The target is a bacterial DUF5666 domain-containing protein.

Target sequence: MLRMSLALFLIATPAFAHHGWGGQEEAVTSLTGTVVQGVSMAGPHATMTIKVANDVWDLTLAPPPRAERAGLKEGLIPVGATVMVRGNRNLDHAKHEMKTIYIKHGAAEYHVYPDRE

Starting antibody Fv, numbered sequentially along each chain: VH: QVQLVQSGAEVKETGESLNISCKVSGNYLNLGWSSWVRQMPGNGLEWMGRIFPGDSDTNYRPSFQGHVTISADKSTSTAYLQWRSLKASDTAMYYCARPVTFLDAVLGVTESLMIWGQGTMVTVSS VL: EIVMTQSPLTLPVTPGAPASISCRSSQSLEDDDGDSFLDWYLQKPGQSPQLLIYLASNRFSGVPDRFSGSGSGTDFTLKISRVEAEDVGVYYCMQDLEGIDFGQGTRLEIK

Structure prediction before any mutation:
């Protein structure tokens, strides 16, 4: 088991599943869009909203202390900015929702959950 | 790679002003909190405060509020720690520390005090 | 402000022996994801501090595997399975869940 790299890694993400990653696809999805609402630290998780084509996506980032460690801050990424994000989208594709692991804004990179990349 | 390069050692007298600096060198964008940490002779590490250079948002440990000023110059990628009037008790080693952001980030790691400057020794005589 | 308490403050160790350093916080360092925002640093004589362990148990790049971190919530331990001469220095725990606070440091010495 410990030397079975493929099988171990397929099983070895229990910590993030335990912390409320249920209801998301296991595959990582990339999106490029325009910021509608910048980073907000107001709730138990930091959030952001982007527009991708005609759809508005609700991005859950991380608890504020983790988001801050990643370099995120309210006002940092302005409304109207183009961003590329990566994360695990909701299994229900009618819900444009993503648990976000990575954000790119120009040359700036924010590794929100680097261990899930 | 990203390096933090601090200004040289200072020997000052009480009542003098001082400005020490911490310059980020290497390929990066100015998007992380820059902290200052004090180490008095023979003592441990003490976080003083931090600045977000992009907008100059600043947080201080309350015991340092009003005694030092933390500032930054975004155009030169430099953070500053300033005293209006030095005291003998300001004799210490001062470090800057910050996360690694962009180009030199280690995959899977982003930490508040990931990289440290070489330190600036400040000696204040009465 | 979170009070960080290290024990012991001075740790004499015979070369090759194990070492263990305790760090306790005045309040939980866990975030909503269950991660403990506790890091360990080593300051070797005459050098800047360097990161050893982040988020309680993860070794930073290049840190030998004889270093390990454990614990969660308010109680944390740094272990060195087999102390070497190069491990001499002062070890600090640090929290950054709310602000930044260091422990007092533990000075590791070869006896």

All the structures and binding effects here come from computation rather than measurement.

The first round is light D33L, in CDR-L1. When you put it into the binder, predicted affinity falls. Light Asp33 forms a salt bridge with the target's Arg66 and hydrogen bonds to Tyr113 and, through its backbone, His19. Leucine lies against His19, Pro63 and Tyr113 but keeps none of those bonds, which probably explains the drop. The starting design stays as the parent, the best design so far.

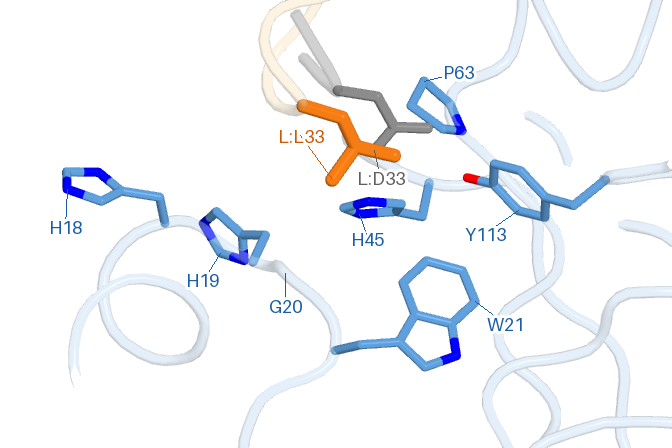
Light D33L near the target's His19, Pro63 and Tyr113, with the old side chain gray, the new one orange and target residues blue. The close-ups each come from a single predicted structure, whose polar contacts are dashed; the discussion ignores those that don't recur across predictions.

Next is heavy L103I, in CDR-H3. What this does to predicted binding is improve it. Neither side chain holds a lasting contact with the target, so the effect looks indirect, perhaps from the β-branched isoleucine reshaping the loop. Heavy Asn30 and Val109 now reach the target strand spanning Glu109 to His111, although the salt bridges from heavy Glu111 to Arg69 and light Asp33 to Arg66 disappear. This becomes the parent.

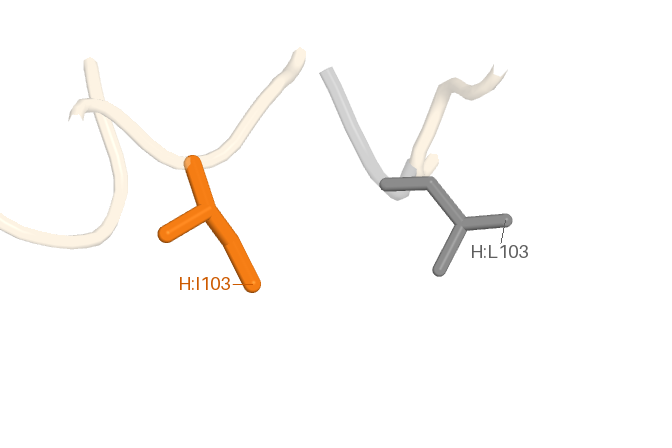
Heavy L103I, with the old binder overlaid on the new pose and no target residue near enough to draw.

Benchmarked against that parent, light D33G ranks far lower for predicted binding. Here light Asp33 rests against the target's Pro63 and Tyr113 and hydrogen bonds to the tyrosine, whereas glycine only grazes Pro63. Both replacements at this position lose the Tyr113 bond, suggesting that it matters. Glycine also gives up side-chain packing and may loosen the loop.

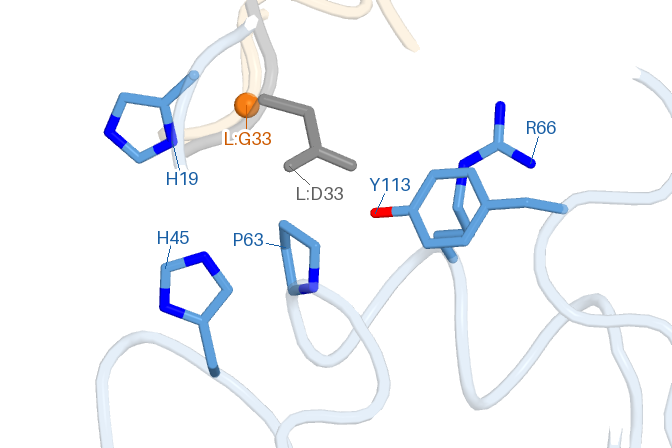
Light D33G with the target's Pro63, Arg66 and Tyr113.

Relative to the parent, heavy T110V with heavy E111Q, both in CDR-H3, makes the modelled interaction weaker. Valine trades threonine's faint touch on the target's Pro114 for contact with His111. Glutamine removes a negative charge near the target's Asp115, but loses glutamate's salt bridge to Arg66 and its contact with Pro114. The missing bridge is a plausible cause, though this round cannot separate the substitutions.

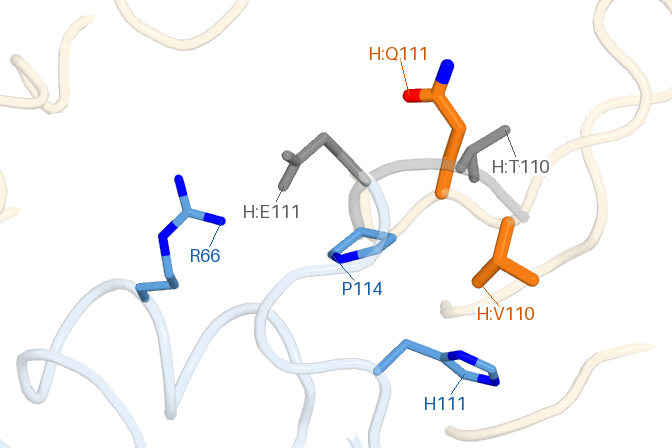
Heavy T110V and E111Q with the target's Arg66, His111 and Pro114.

When you put heavy L31P into CDR-H1, predicted affinity rises. The leucine only brushes the target's Gly71, while proline sits against Ala108 and Tyr110, and neighbouring heavy Asn30 shifts its packing from Tyr110 to Glu109. Proline's compact ring probably suits this strand surface and may also steady the loop. The substitution is carried forward.

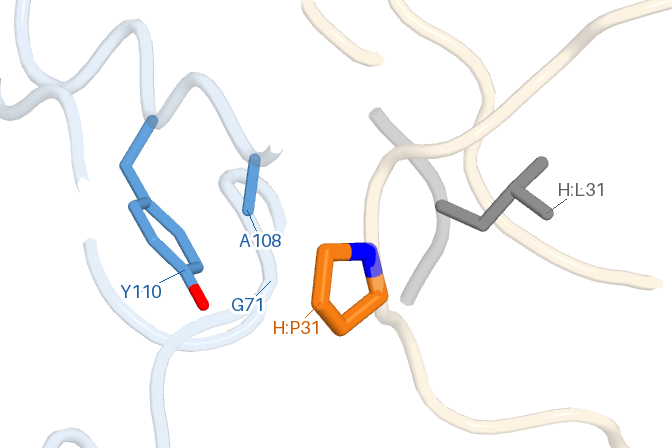
Heavy L31P with the target's Gly71, Ala108 and Tyr110, the old binder overlaid on the new pose.

The next round combines heavy P99W, in CDR-H3, with light D32H, in CDR-L1. What the pair does to predicted binding is essentially nothing. Tryptophan meets the target's Arg69 just as proline does. Histidine keeps aspartate's contact with Pro44 but not those with His45 and Pro63, and heavy Asn30 lets go of Glu109. Either these changes matter little or they offset one another, and the parent stands.

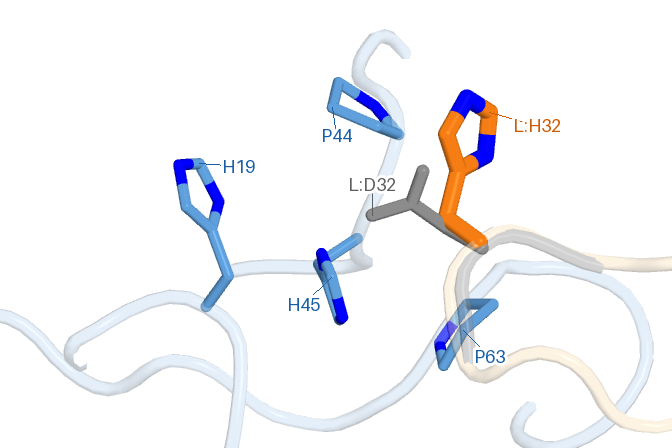
Light D32H with the target's Pro44, His45 and Pro63.

Benchmarked against the parent, heavy N30S in CDR-H1 with light L97Y in CDR-L3 ranks higher for predicted binding. Serine keeps asparagine's hydrogen bond to the backbone of the target's Glu109, without the accompanying packing. Tyrosine takes over leucine's contact with Pro65, and aromatic rings often pair well with proline. Elsewhere, heavy Thr110 gains contact with Pro114, and heavy Glu111 no longer sits close to the like-charged Asp115. Neither substitution can be credited alone, and both enter the parent.

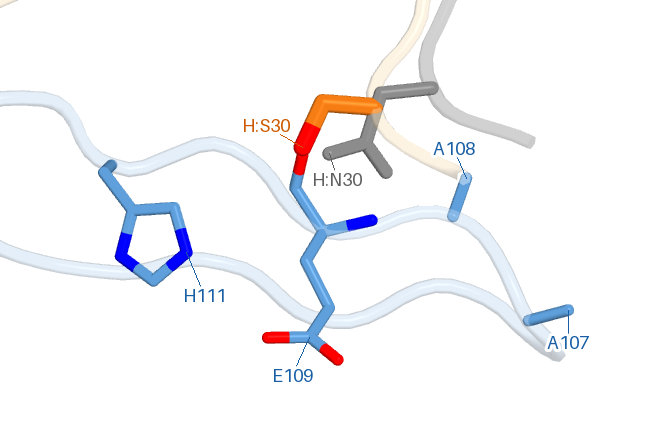
Heavy N30S beside the target's Ala108, Glu109 and His111.

Relative to this new parent, heavy R50K in CDR-H2 makes the predicted interaction neither stronger nor weaker. Lysine preserves arginine's salt bridge to the target's Glu68, so either positive side chain seems to serve. The parent keeps arginine.

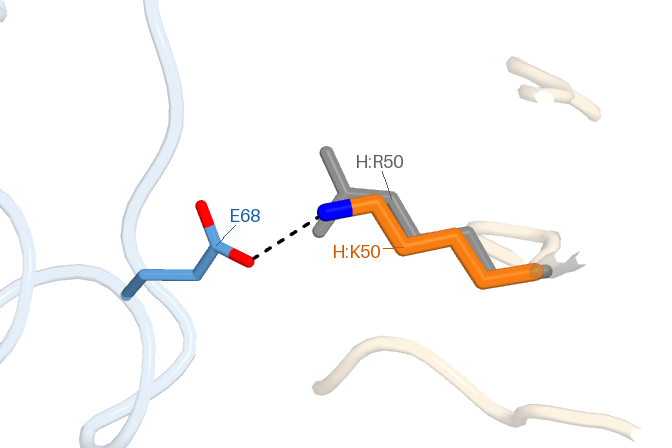
Heavy R50K with the target's Glu68.

When you put heavy R50Y in instead, predicted affinity falls. The Glu68 salt bridge goes, and tyrosine finds no stable partner. Heavy Trp33 gains a hydrogen bond to the Glu68 backbone but stops packing against Glu68 and Lys73. Taken with the lysine result, this suggests that the charge is what counts here.

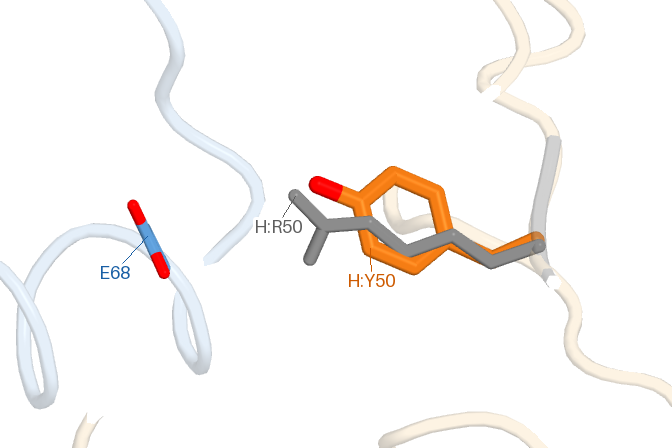
Heavy R50Y with the target's Glu68.

What heavy P31H in CDR-H1 and heavy D55Q in CDR-H2 together do to predicted binding is reduce it. Histidine retains proline's contact with the target's Ala108 but not Tyr110, and heavy Ser30 loses its bond to Glu109. Glutamine still reaches the target's Lys73, but with a neutral hydrogen bond in place of aspartate's salt bridge. Either substitution could be responsible, and neither is kept.

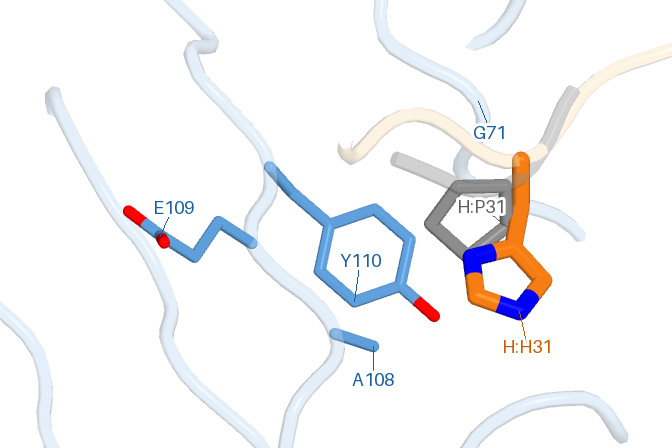
Heavy P31H with the target's Ala108, Glu109 and Tyr110.

Benchmarked against the parent, light D32S ranks about equally for predicted binding. Aspartate lies against the target's Pro44, His45 and Pro63, while serine hydrogen bonds to the Pro44 backbone, and light Asp33 picks up a bond to His45. As the histidine variant also suggests, this position does not seem to need a negative charge. The parent is unchanged.

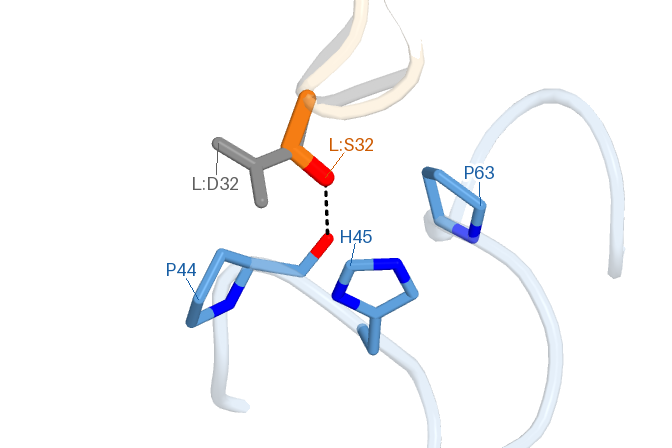
Light D32S with the target's Pro44, His45 and Pro63.

Relative to the parent, heavy D57F in CDR-H2 with light Y97W in CDR-L3 makes the modelled interaction weaker. Phenylalanine still touches the target's Lys73 but cannot form aspartate's salt bridge. Tryptophan stays against Pro65, as tyrosine does, while light Asp31 and Asp32 lose their contacts with Pro65 and Pro44 respectively. The lost charge pair may be the cause, or the bulkier ring may disturb CDR-L1.

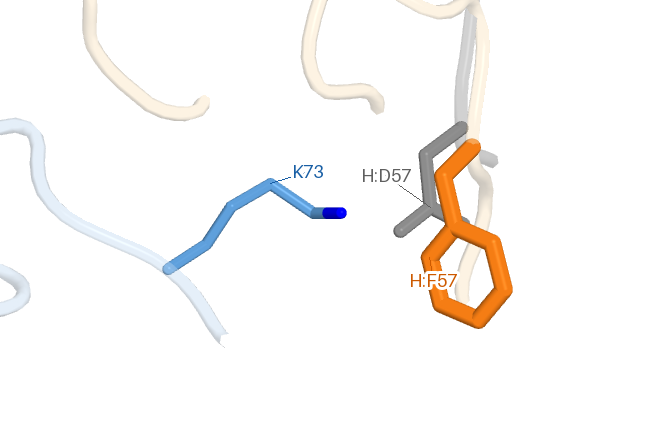
Heavy D57F with the target's Lys73.

When you put heavy F102L into CDR-H3, predicted affinity holds. Phenylalanine only skims the target's Pro114, and leucine makes no persistent contact, so there is apparently little to lose. The parent keeps phenylalanine.

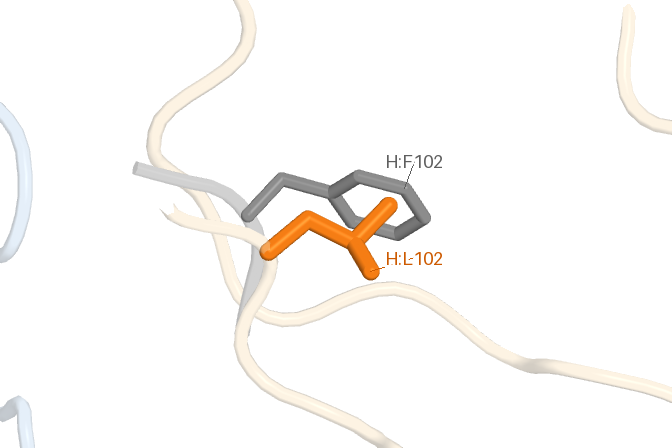
Heavy F102L, with no target residue near enough to draw.

Heavy L29P, in CDR-H1, does essentially nothing to predicted binding. The leucine has no regular partner in this parent, whereas proline lies against the target's Glu109 and makes a backbone-to-backbone hydrogen bond with it. The contacts do not explain why this brings no gain, and the substitution is not adopted.

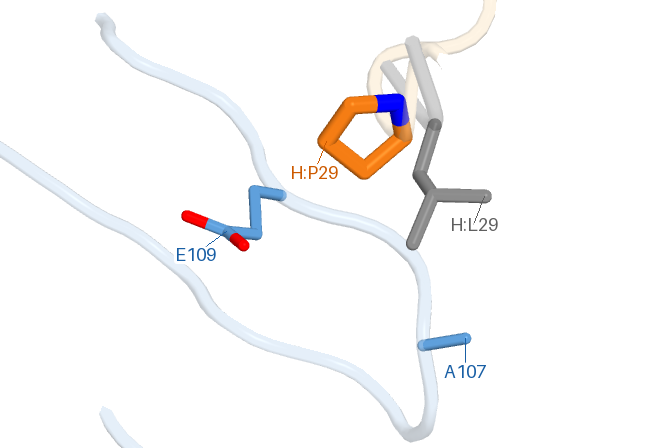
Heavy L29P with the target's Ala107 and Glu109.

Benchmarked against the parent, light D31S in CDR-L1 comes out level for predicted binding. Aspartate touches the target's Pro63 and Pro65, and serine keeps only Pro63. Light Asp33 also loses its packing against Tyr113. Since light Asp31 forms no salt bridge, its charge is probably dispensable, but the parent stays.

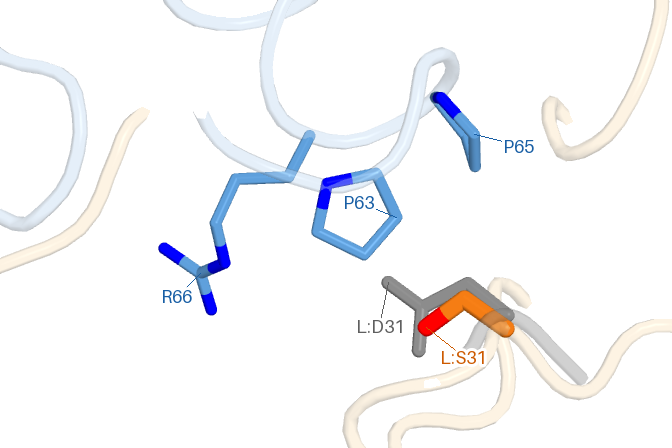
Light D31S with the target's Pro63, Pro65 and Arg66.

Relative to the parent, heavy T110N in CDR-H3 leaves the predicted interaction about as strong. Threonine and asparagine both rest against the target's Pro114 and Asp115, so one small polar side chain appears to stand in for the other.

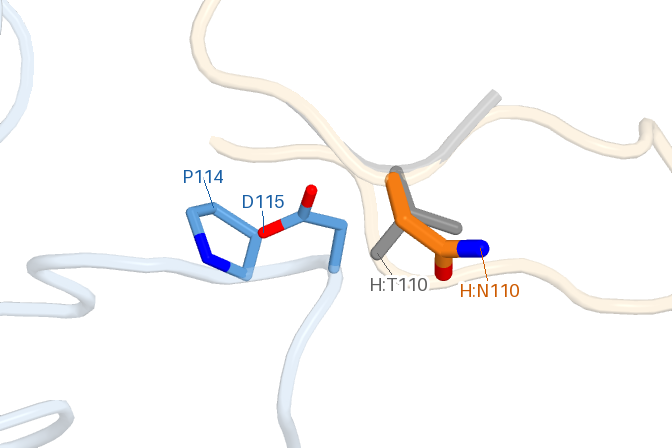
Heavy T110N with the target's Pro114 and Asp115.

The best design overall carries heavy N30S, L31P and L103I plus light L97Y. Its predicted binding is far better than that of the starting design, and its interface is modelled with confidence.

Final design: VH: QVQLVQSGAEVKETGESLNISCKVSGNYLSPGWSSWVRQMPGNGLEWMGRIFPGDSDTNYRPSFQGHVTISADKSTSTAYLQWRSLKASDTAMYYCARPVTFIDAVLGVTESLMIWGQGTMVTVSS VL: EIVMTQSPLTLPVTPGAPASISCRSSQSLEDDDGDSFLDWYLQKPGQSPQLLIYLASNRFSGVPDRFSGSGSGTDFTLKISRVEAEDVGVYYCMQDYEGIDFGQGTRLEIK

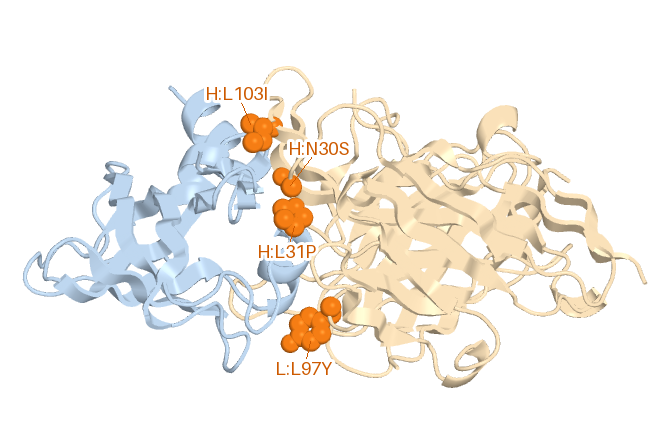
The final complex, with the target pale blue, the binder pale orange and side chains that differ from the start as orange spheres.

For this target, the predictions favor complementary charges around the helix carrying Arg66, Glu68 and Arg69, and at the nearby loop residue Lys73. Glu68 wants arginine or lysine at heavy 50. Lys73 pairs with heavy Asp55 and Asp57, and Arg66 with heavy Glu111, although those binder residues were only changed alongside others. Light Asp35 also pairs with Arg66, and light Asp39 and Asp96 with Arg69. These, like the aromatic contacts from heavy Trp33, heavy Phe52 and light Phe37, remain untested.

Beyond the charge pairs, the predictions favor aspartate at light 33 to hydrogen bond with Tyr113, proline at heavy 31 against Ala108 and Tyr110, and isoleucine at heavy 103, which lies against His111 in the final model. Serine at heavy 30, bonded to the Glu109 backbone, and tyrosine at light 97, against Pro65, are favored as a pair. Heavy 29, 102 and 110 and light 31 and 32 tolerate their single substitutions without predicted gain. The changes to avoid are those that neutralize a salt-bridging side chain or put leucine or glycine at light 33.